Researcher: The target is the immunodominant antigen from Staphylococcus, with this sequence: MNQLVKVTLATGLALSAMVATTSSMTSNSTFIAHGSENIDYQVNGYTTDANDFILEPSFIEAVKNNNFVINGYNITGNEQQESSMIDIYDQIIAKTGEQTASMVDFEVKKGAVSKEALIEQYGQPIEKPFESAQGFDYRYHIGDNIVQYIVEDGYVKDVQINAENE

The starting minibinder is: DEPAEVILTPWRLLNGRPRIWMDILNADYELYRKIIKLFYQYYNGIRRSRKALEWFKDLLRDWLEEQ

Modeller: All structures and effects on binding here come from computational prediction, not from laboratory measurement.

Researcher: The first step is K37->M. In the binder's first helix, K37 lies against target M85, D87 and I92 and forms a salt bridge with D87. Would this mutation hurt the binder's grip?

Modeller: Yes, it is predicted to weaken binding, and the variant cannot be placed on the target with confidence. Methionine keeps a long hydrophobic chain but has no charge, so the pairing with D87 probably matters. The starting design remains the parent.

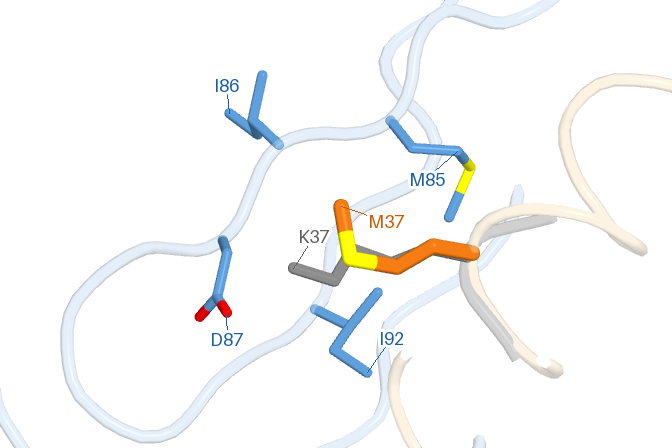
K37->M beside target M85, D87 and I92, with the old side chain gray, the new one orange and target residues blue. Only one of the repeated predictions is pictured each time, with dashes for its possible hydrogen bonds; the text goes by what most predictions agree on, which may be fewer bonds.

Researcher: W11, in the binder's first strand, only grazes target H141. What would you expect W11->R to do to binding, if anything?

Modeller: Probably strengthen it, so this becomes the parent. R11 forms a salt bridge with target E127, and binder L13 settles against target H141. A loosely engaged ring seems less useful here than a positive charge that reaches a nearby acid.

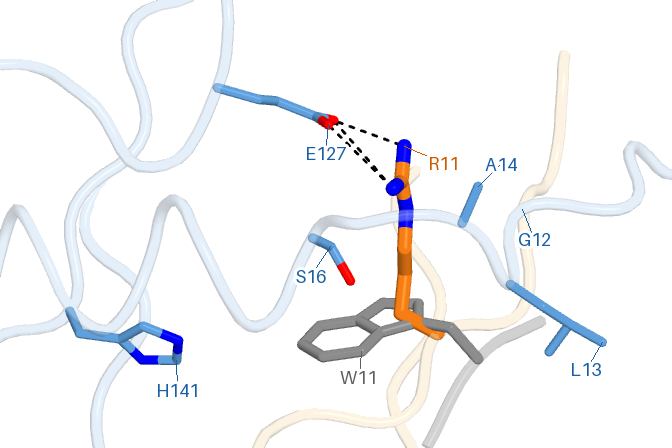
W11->R with target E127 and H141.

Researcher: Y29, in the binder's first helix, touches target E107, Q134 and K157 and hydrogen-bonds to D158. Is Y29->S a stronger or weaker binder than the parent?

Modeller: Far weaker in the prediction, so Y29 stays. Serine manages only a hydrogen bond to target Q134. Binder Y32 also loses target D105 and I150, and binder I36 loses target I92, suggesting that the large ring helps seat this whole stretch of helix.

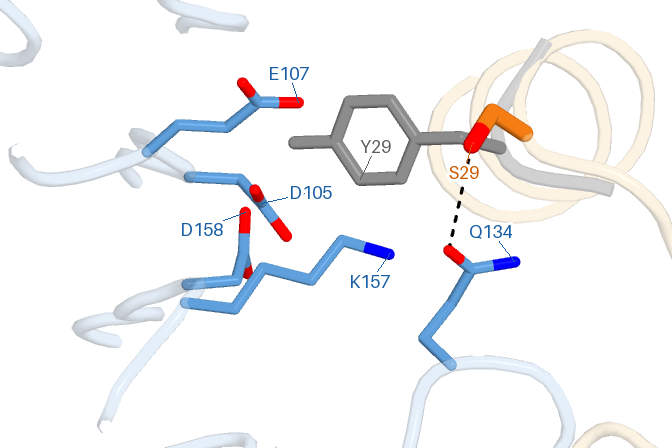
Y29->S among target E107, Q134, K157 and D158.

Researcher: Further along that helix, binder G45 shares a backbone hydrogen bond with target Q81. Would G45->R loosen the binder's hold?

Modeller: No, predicted binding holds steady, and the parent is unchanged. Arginine rests against target E82 and forms a salt bridge with it, but the backbone bond disappears. The gain and loss may cancel.

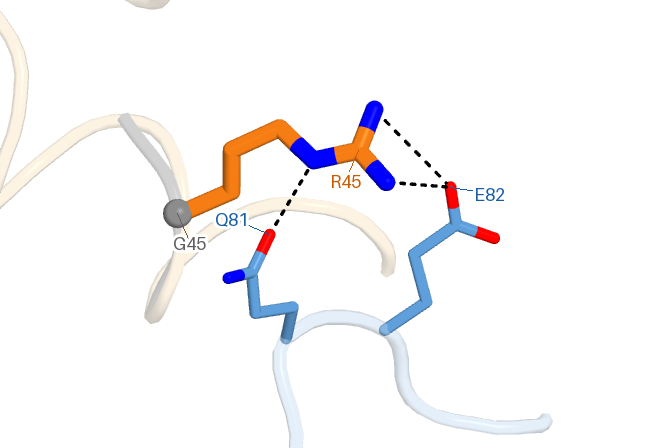
G45->R beside target Q81 and E82.

Researcher: R19, in the binder's second strand, hydrogen-bonds to the backbone of target D144, touches I146 and forms a salt bridge with E164. What do you expect from R19->A?

Modeller: Probably stronger binding, and the mutation is carried forward. Alanine hardly reaches target E164, but binder L13 moves from target H141 to E164, and binder R17 hydrogen-bonds to that glutamate's backbone. Removing a long side chain, even a well-connected one, may let its neighbours fit better.

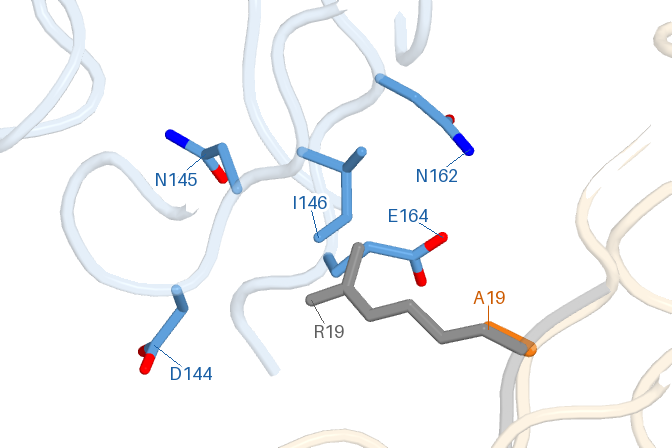
R19->A with target D144, I146 and E164.

Researcher: In this new parent, binder G45 only brushes target Q81. Does G45->R make a stronger or weaker binder here?

Modeller: Stronger, by prediction, so the parent now carries W11->R/R19->A/G45->R. R45 lies against target Q81. Elsewhere, binder N15 meets target D144 and binder R17 gains a salt bridge with target E164, although R17 lets go of target E166 and binder W21 of target E127. With alanine at binder position 19, glycine has no backbone bond to give up, which may be why the same mutation now helps.

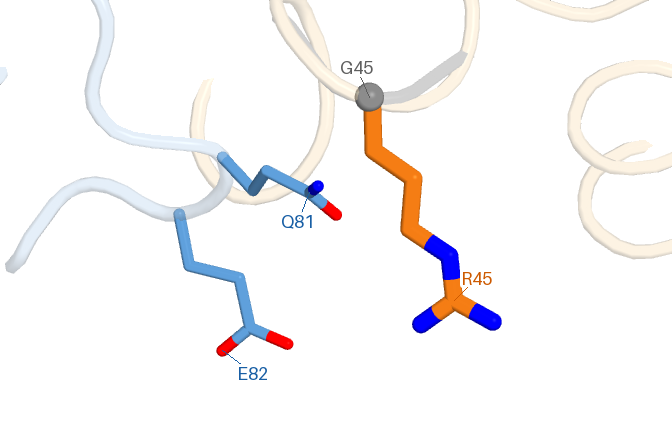
G45->R in the parent carrying R19->A, with target Q81 and E82.

Researcher: W21, in the binder's second strand, rests on target I126 and R139. Would W21->R hurt the grip?

Modeller: Yes, modelled binding weakens, so tryptophan stays. Arginine gains a salt bridge with target E127, but loses I126 and puts its positive charge beside R139. Binder L14 and N15 lose contacts too. Repulsion and lost packing probably outweigh the new pairing.

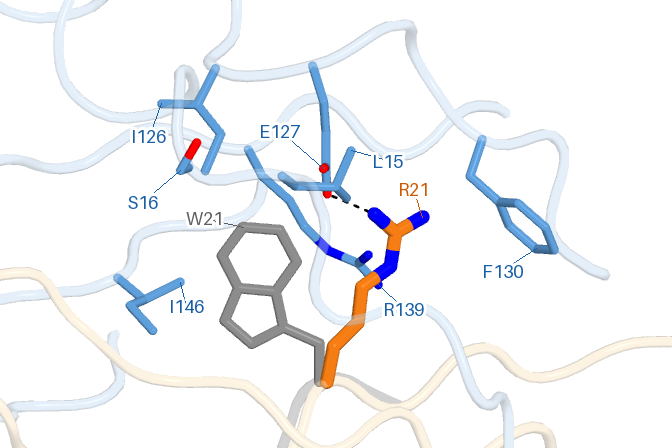
W21->R near target I126, E127 and R139.

Researcher: Binder N15, in a loop, touches target D144 and hydrogen-bonds to the backbone of E164. What effect would you expect N15->H to have?

Modeller: Probably weaker binding, so it is dropped. Histidine finds no stable contact, binder L14 leaves target H141, and binder R17 loses its salt bridge with target E164. The ring may not fit where the smaller amide holds the loop in place.

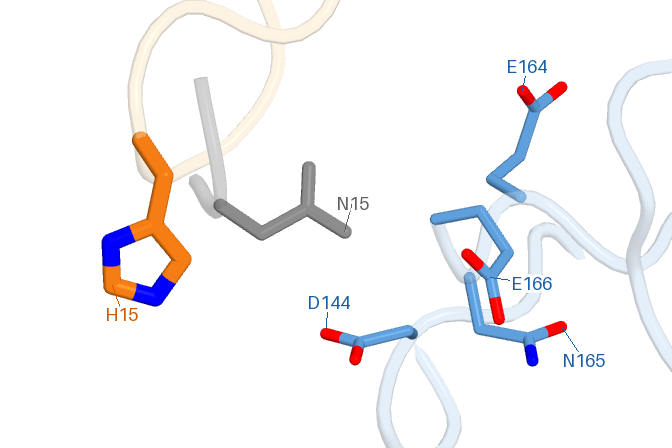
N15->H with target D144 and E164.

Researcher: E5, in the binder's first strand, has no lasting contact with the target. Is E5->N stronger or weaker than the parent?

Modeller: Neither, the prediction puts it about level, and the parent stands. Asparagine also finds no partner. Binder L25 loses its contact with target S132, apparently at little cost.

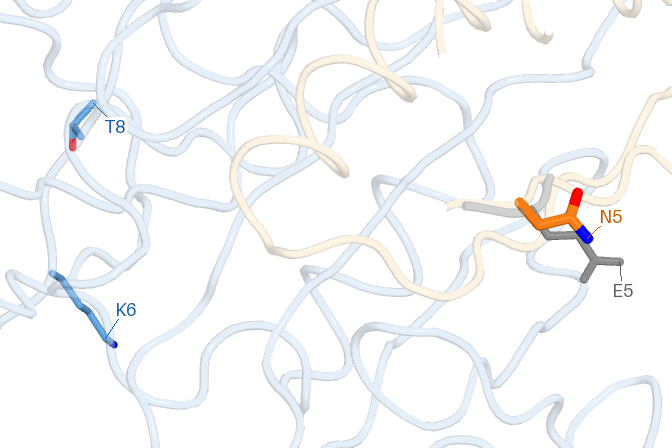
E5->N with target K6 and T8.

Researcher: L60, in the binder's second helix, also lacks a steady target contact. Would L60->V harm binding?

Modeller: No, binding is expected to hold steady, and the parent keeps leucine. Valine does not engage the target either, so this position seems to tolerate a smaller hydrophobic side chain.

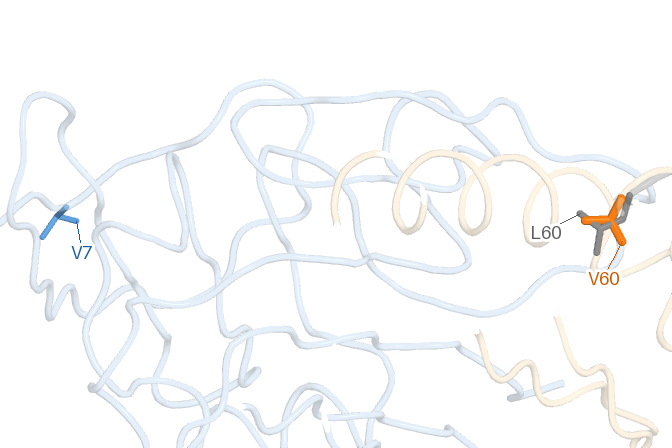
L60->V with target V7.

Researcher: Y42, in the binder's first helix, leans on target E82. What would Y42->F do to binding strength, if anything?

Modeller: The prediction is a large loss, with no reliable bound arrangement, so Y42 stays. Only the hydroxyl is removed, and it may suit the polar surroundings of E82. However, no hydrogen bond to the target appears for it in the parent, so the contacts do not explain the size of the drop.

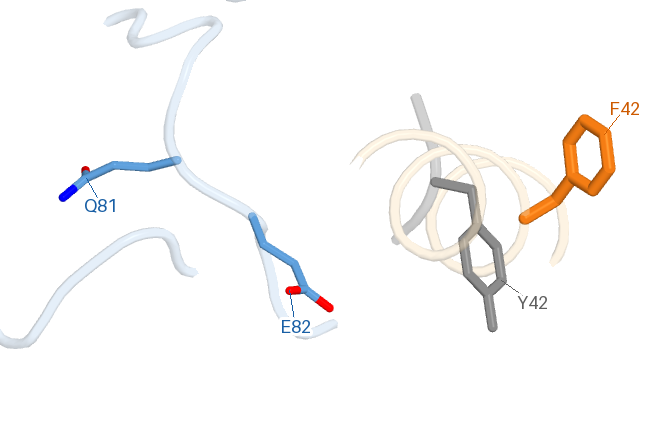
Y42->F beside target Q81 and E82.

Researcher: I24, in the binder's second strand, makes a backbone-to-backbone hydrogen bond with target A133. Does I24->K bind more or less strongly than the parent?

Modeller: Far less strongly, as modelled, and it is set aside. Lysine loses that bond and merely skims target F130. Binder R11 ends up near target R139 and binder D23 near target E127, both like-charge pairings, while binder L13, L14 and N15 lose contacts. The branched isoleucine probably helps keep the strand aligned, so a side chain can matter even where the backbone makes the contact.

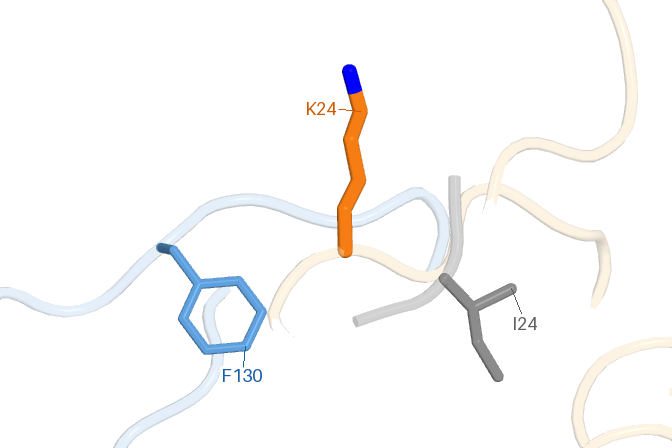
I24->K with target F130.

Researcher: R61, in the binder's second helix, has no consistent partner on the target. Would reversing its charge with R61->E weaken the grip?

Modeller: No, computed binding is about the same, so the parent is retained. E61 touches target V7, and binder L8 meets target V7 and L9. These contacts near the target's N-terminus seem to add little.

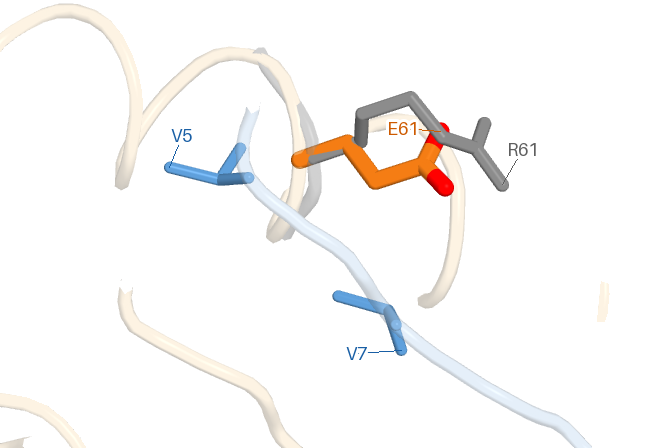
R61->E with target V5 and V7.

Researcher: Binder E65, near the end of that helix, likewise makes no stable target contact. What do you expect E65->G to do?

Modeller: Probably weaken binding, so E65 stays. The glycine backbone hydrogen-bonds to target N2 and binder R61 reaches target V7, but binder L14 and N15 come off target H141 and D144. Glycine may fray the helix, though the link to that loop is unclear.

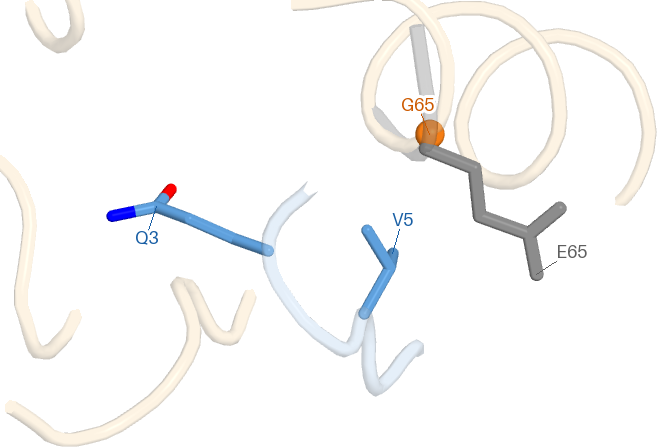
E65->G with target Q3 and V5.

Researcher: Binder L14 sits in the loop, against target H141. Is L14->E a stronger or weaker binder than the parent?

Modeller: Weaker, according to the prediction, so leucine is kept. Glutamate touches target V19 instead, and binder N15 loses target D144. New contacts from binder W21 to target E127 and binder R45 to target E82 do not compensate. An acid probably suits this spot poorly, since it gives up hydrophobic contact and the loop faces acidic target residues.

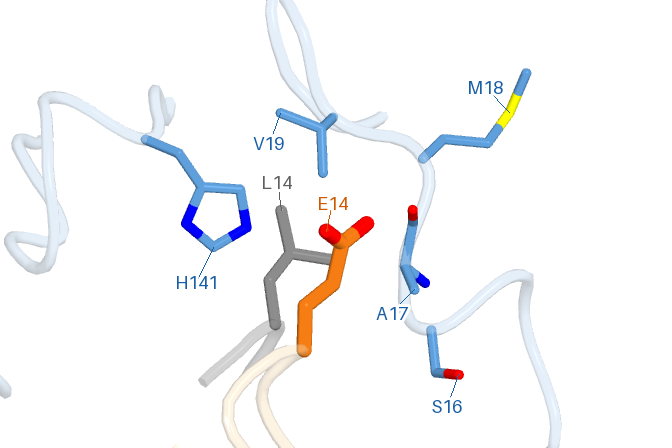
L14->E with target V19 and H141.

Researcher: Back at binder E5, which has no steady hold on the target, would the bulky E5->W hurt binding?

Modeller: No, predicted binding is about unchanged, and the parent stands. Tryptophan finds no lasting contact either. With glutamate, asparagine and tryptophan all on par, this position appears to contribute little to the interface.

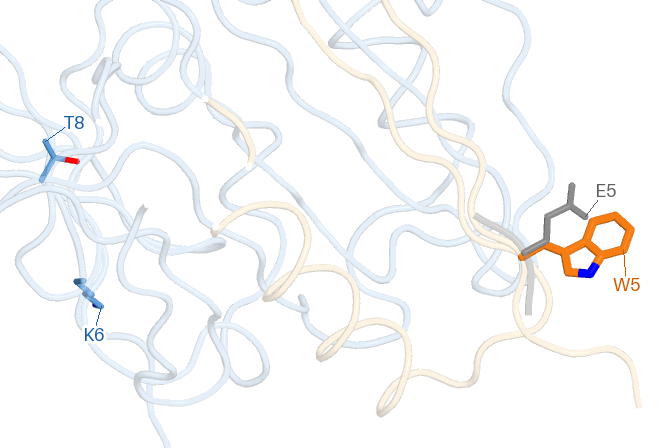
E5->W with target K6 and T8.

Researcher: R33, in the binder's first helix, forms a salt bridge with target D87 and touches I92. What would you expect R33->K to change about binding strength?

Modeller: Probably nothing, so R33 remains. Lysine keeps the contact with target I92 and pairs with target E107 in place of D87. One salt bridge seems to substitute for the other.

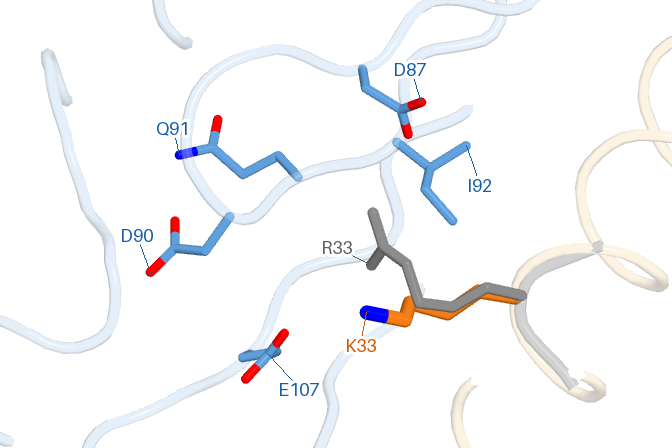
R33->K among target D87, I92 and E107.

Researcher: Which design comes out best overall?

Modeller: The one carrying W11->R/R19->A/G45->R, which is predicted to bind far better than the start and has a confidently modelled interface. Its sequence is: DEPAEVILTPRRLLNGRPAIWMDILNADYELYRKIIKLFYQYYNRIRRSRKALEWFKDLLRDWLEEQ

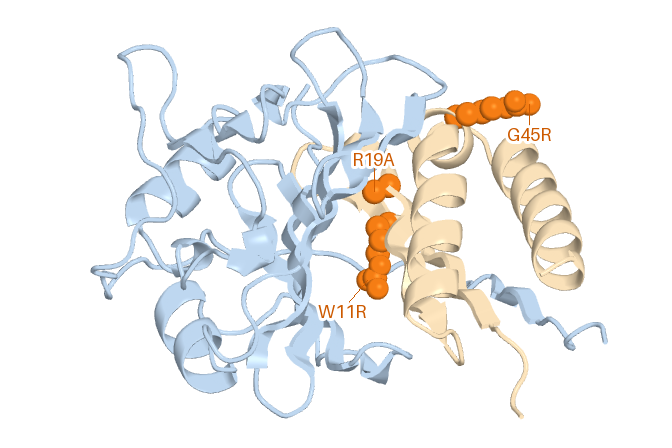
The final complex, with the target pale blue, the binder pale orange and the side chains from W11->R/R19->A/G45->R as orange spheres.

Researcher: What does this target want from a binder?

Modeller: Along the binder's first helix, the predictions favor tyrosines at 29 and 42, lysine at 37 opposite target D87, and either arginine or lysine at 33. Binder Y32 and Y40 also lie across the target's strands, though no step tests them.

On the binder's strands and their connecting loop, they favor arginine at 11 for target E127, tryptophan at 21 over target I126 and R139, and isoleucine at 24, whose backbone pairs with target A133. Binder L14 and N15 are best kept against target H141 and D144, contacts that several lower-ranked variants lose. A small alanine is preferred to arginine at binder position 19, and arginine at 45 helps once that alanine is present.

The predictions argue against shrinking binder Y29, removing the hydroxyl of Y42 or the charge of K37, and placing a positive charge at 21 or 24, an acid at 14, histidine at 15 or glycine at 65. The mutations tried at binder positions 5, 60 and 61 make little difference. A new salt bridge alone does not ensure better predicted binding, so each needs weighing against the packing and backbone bonds it displaces.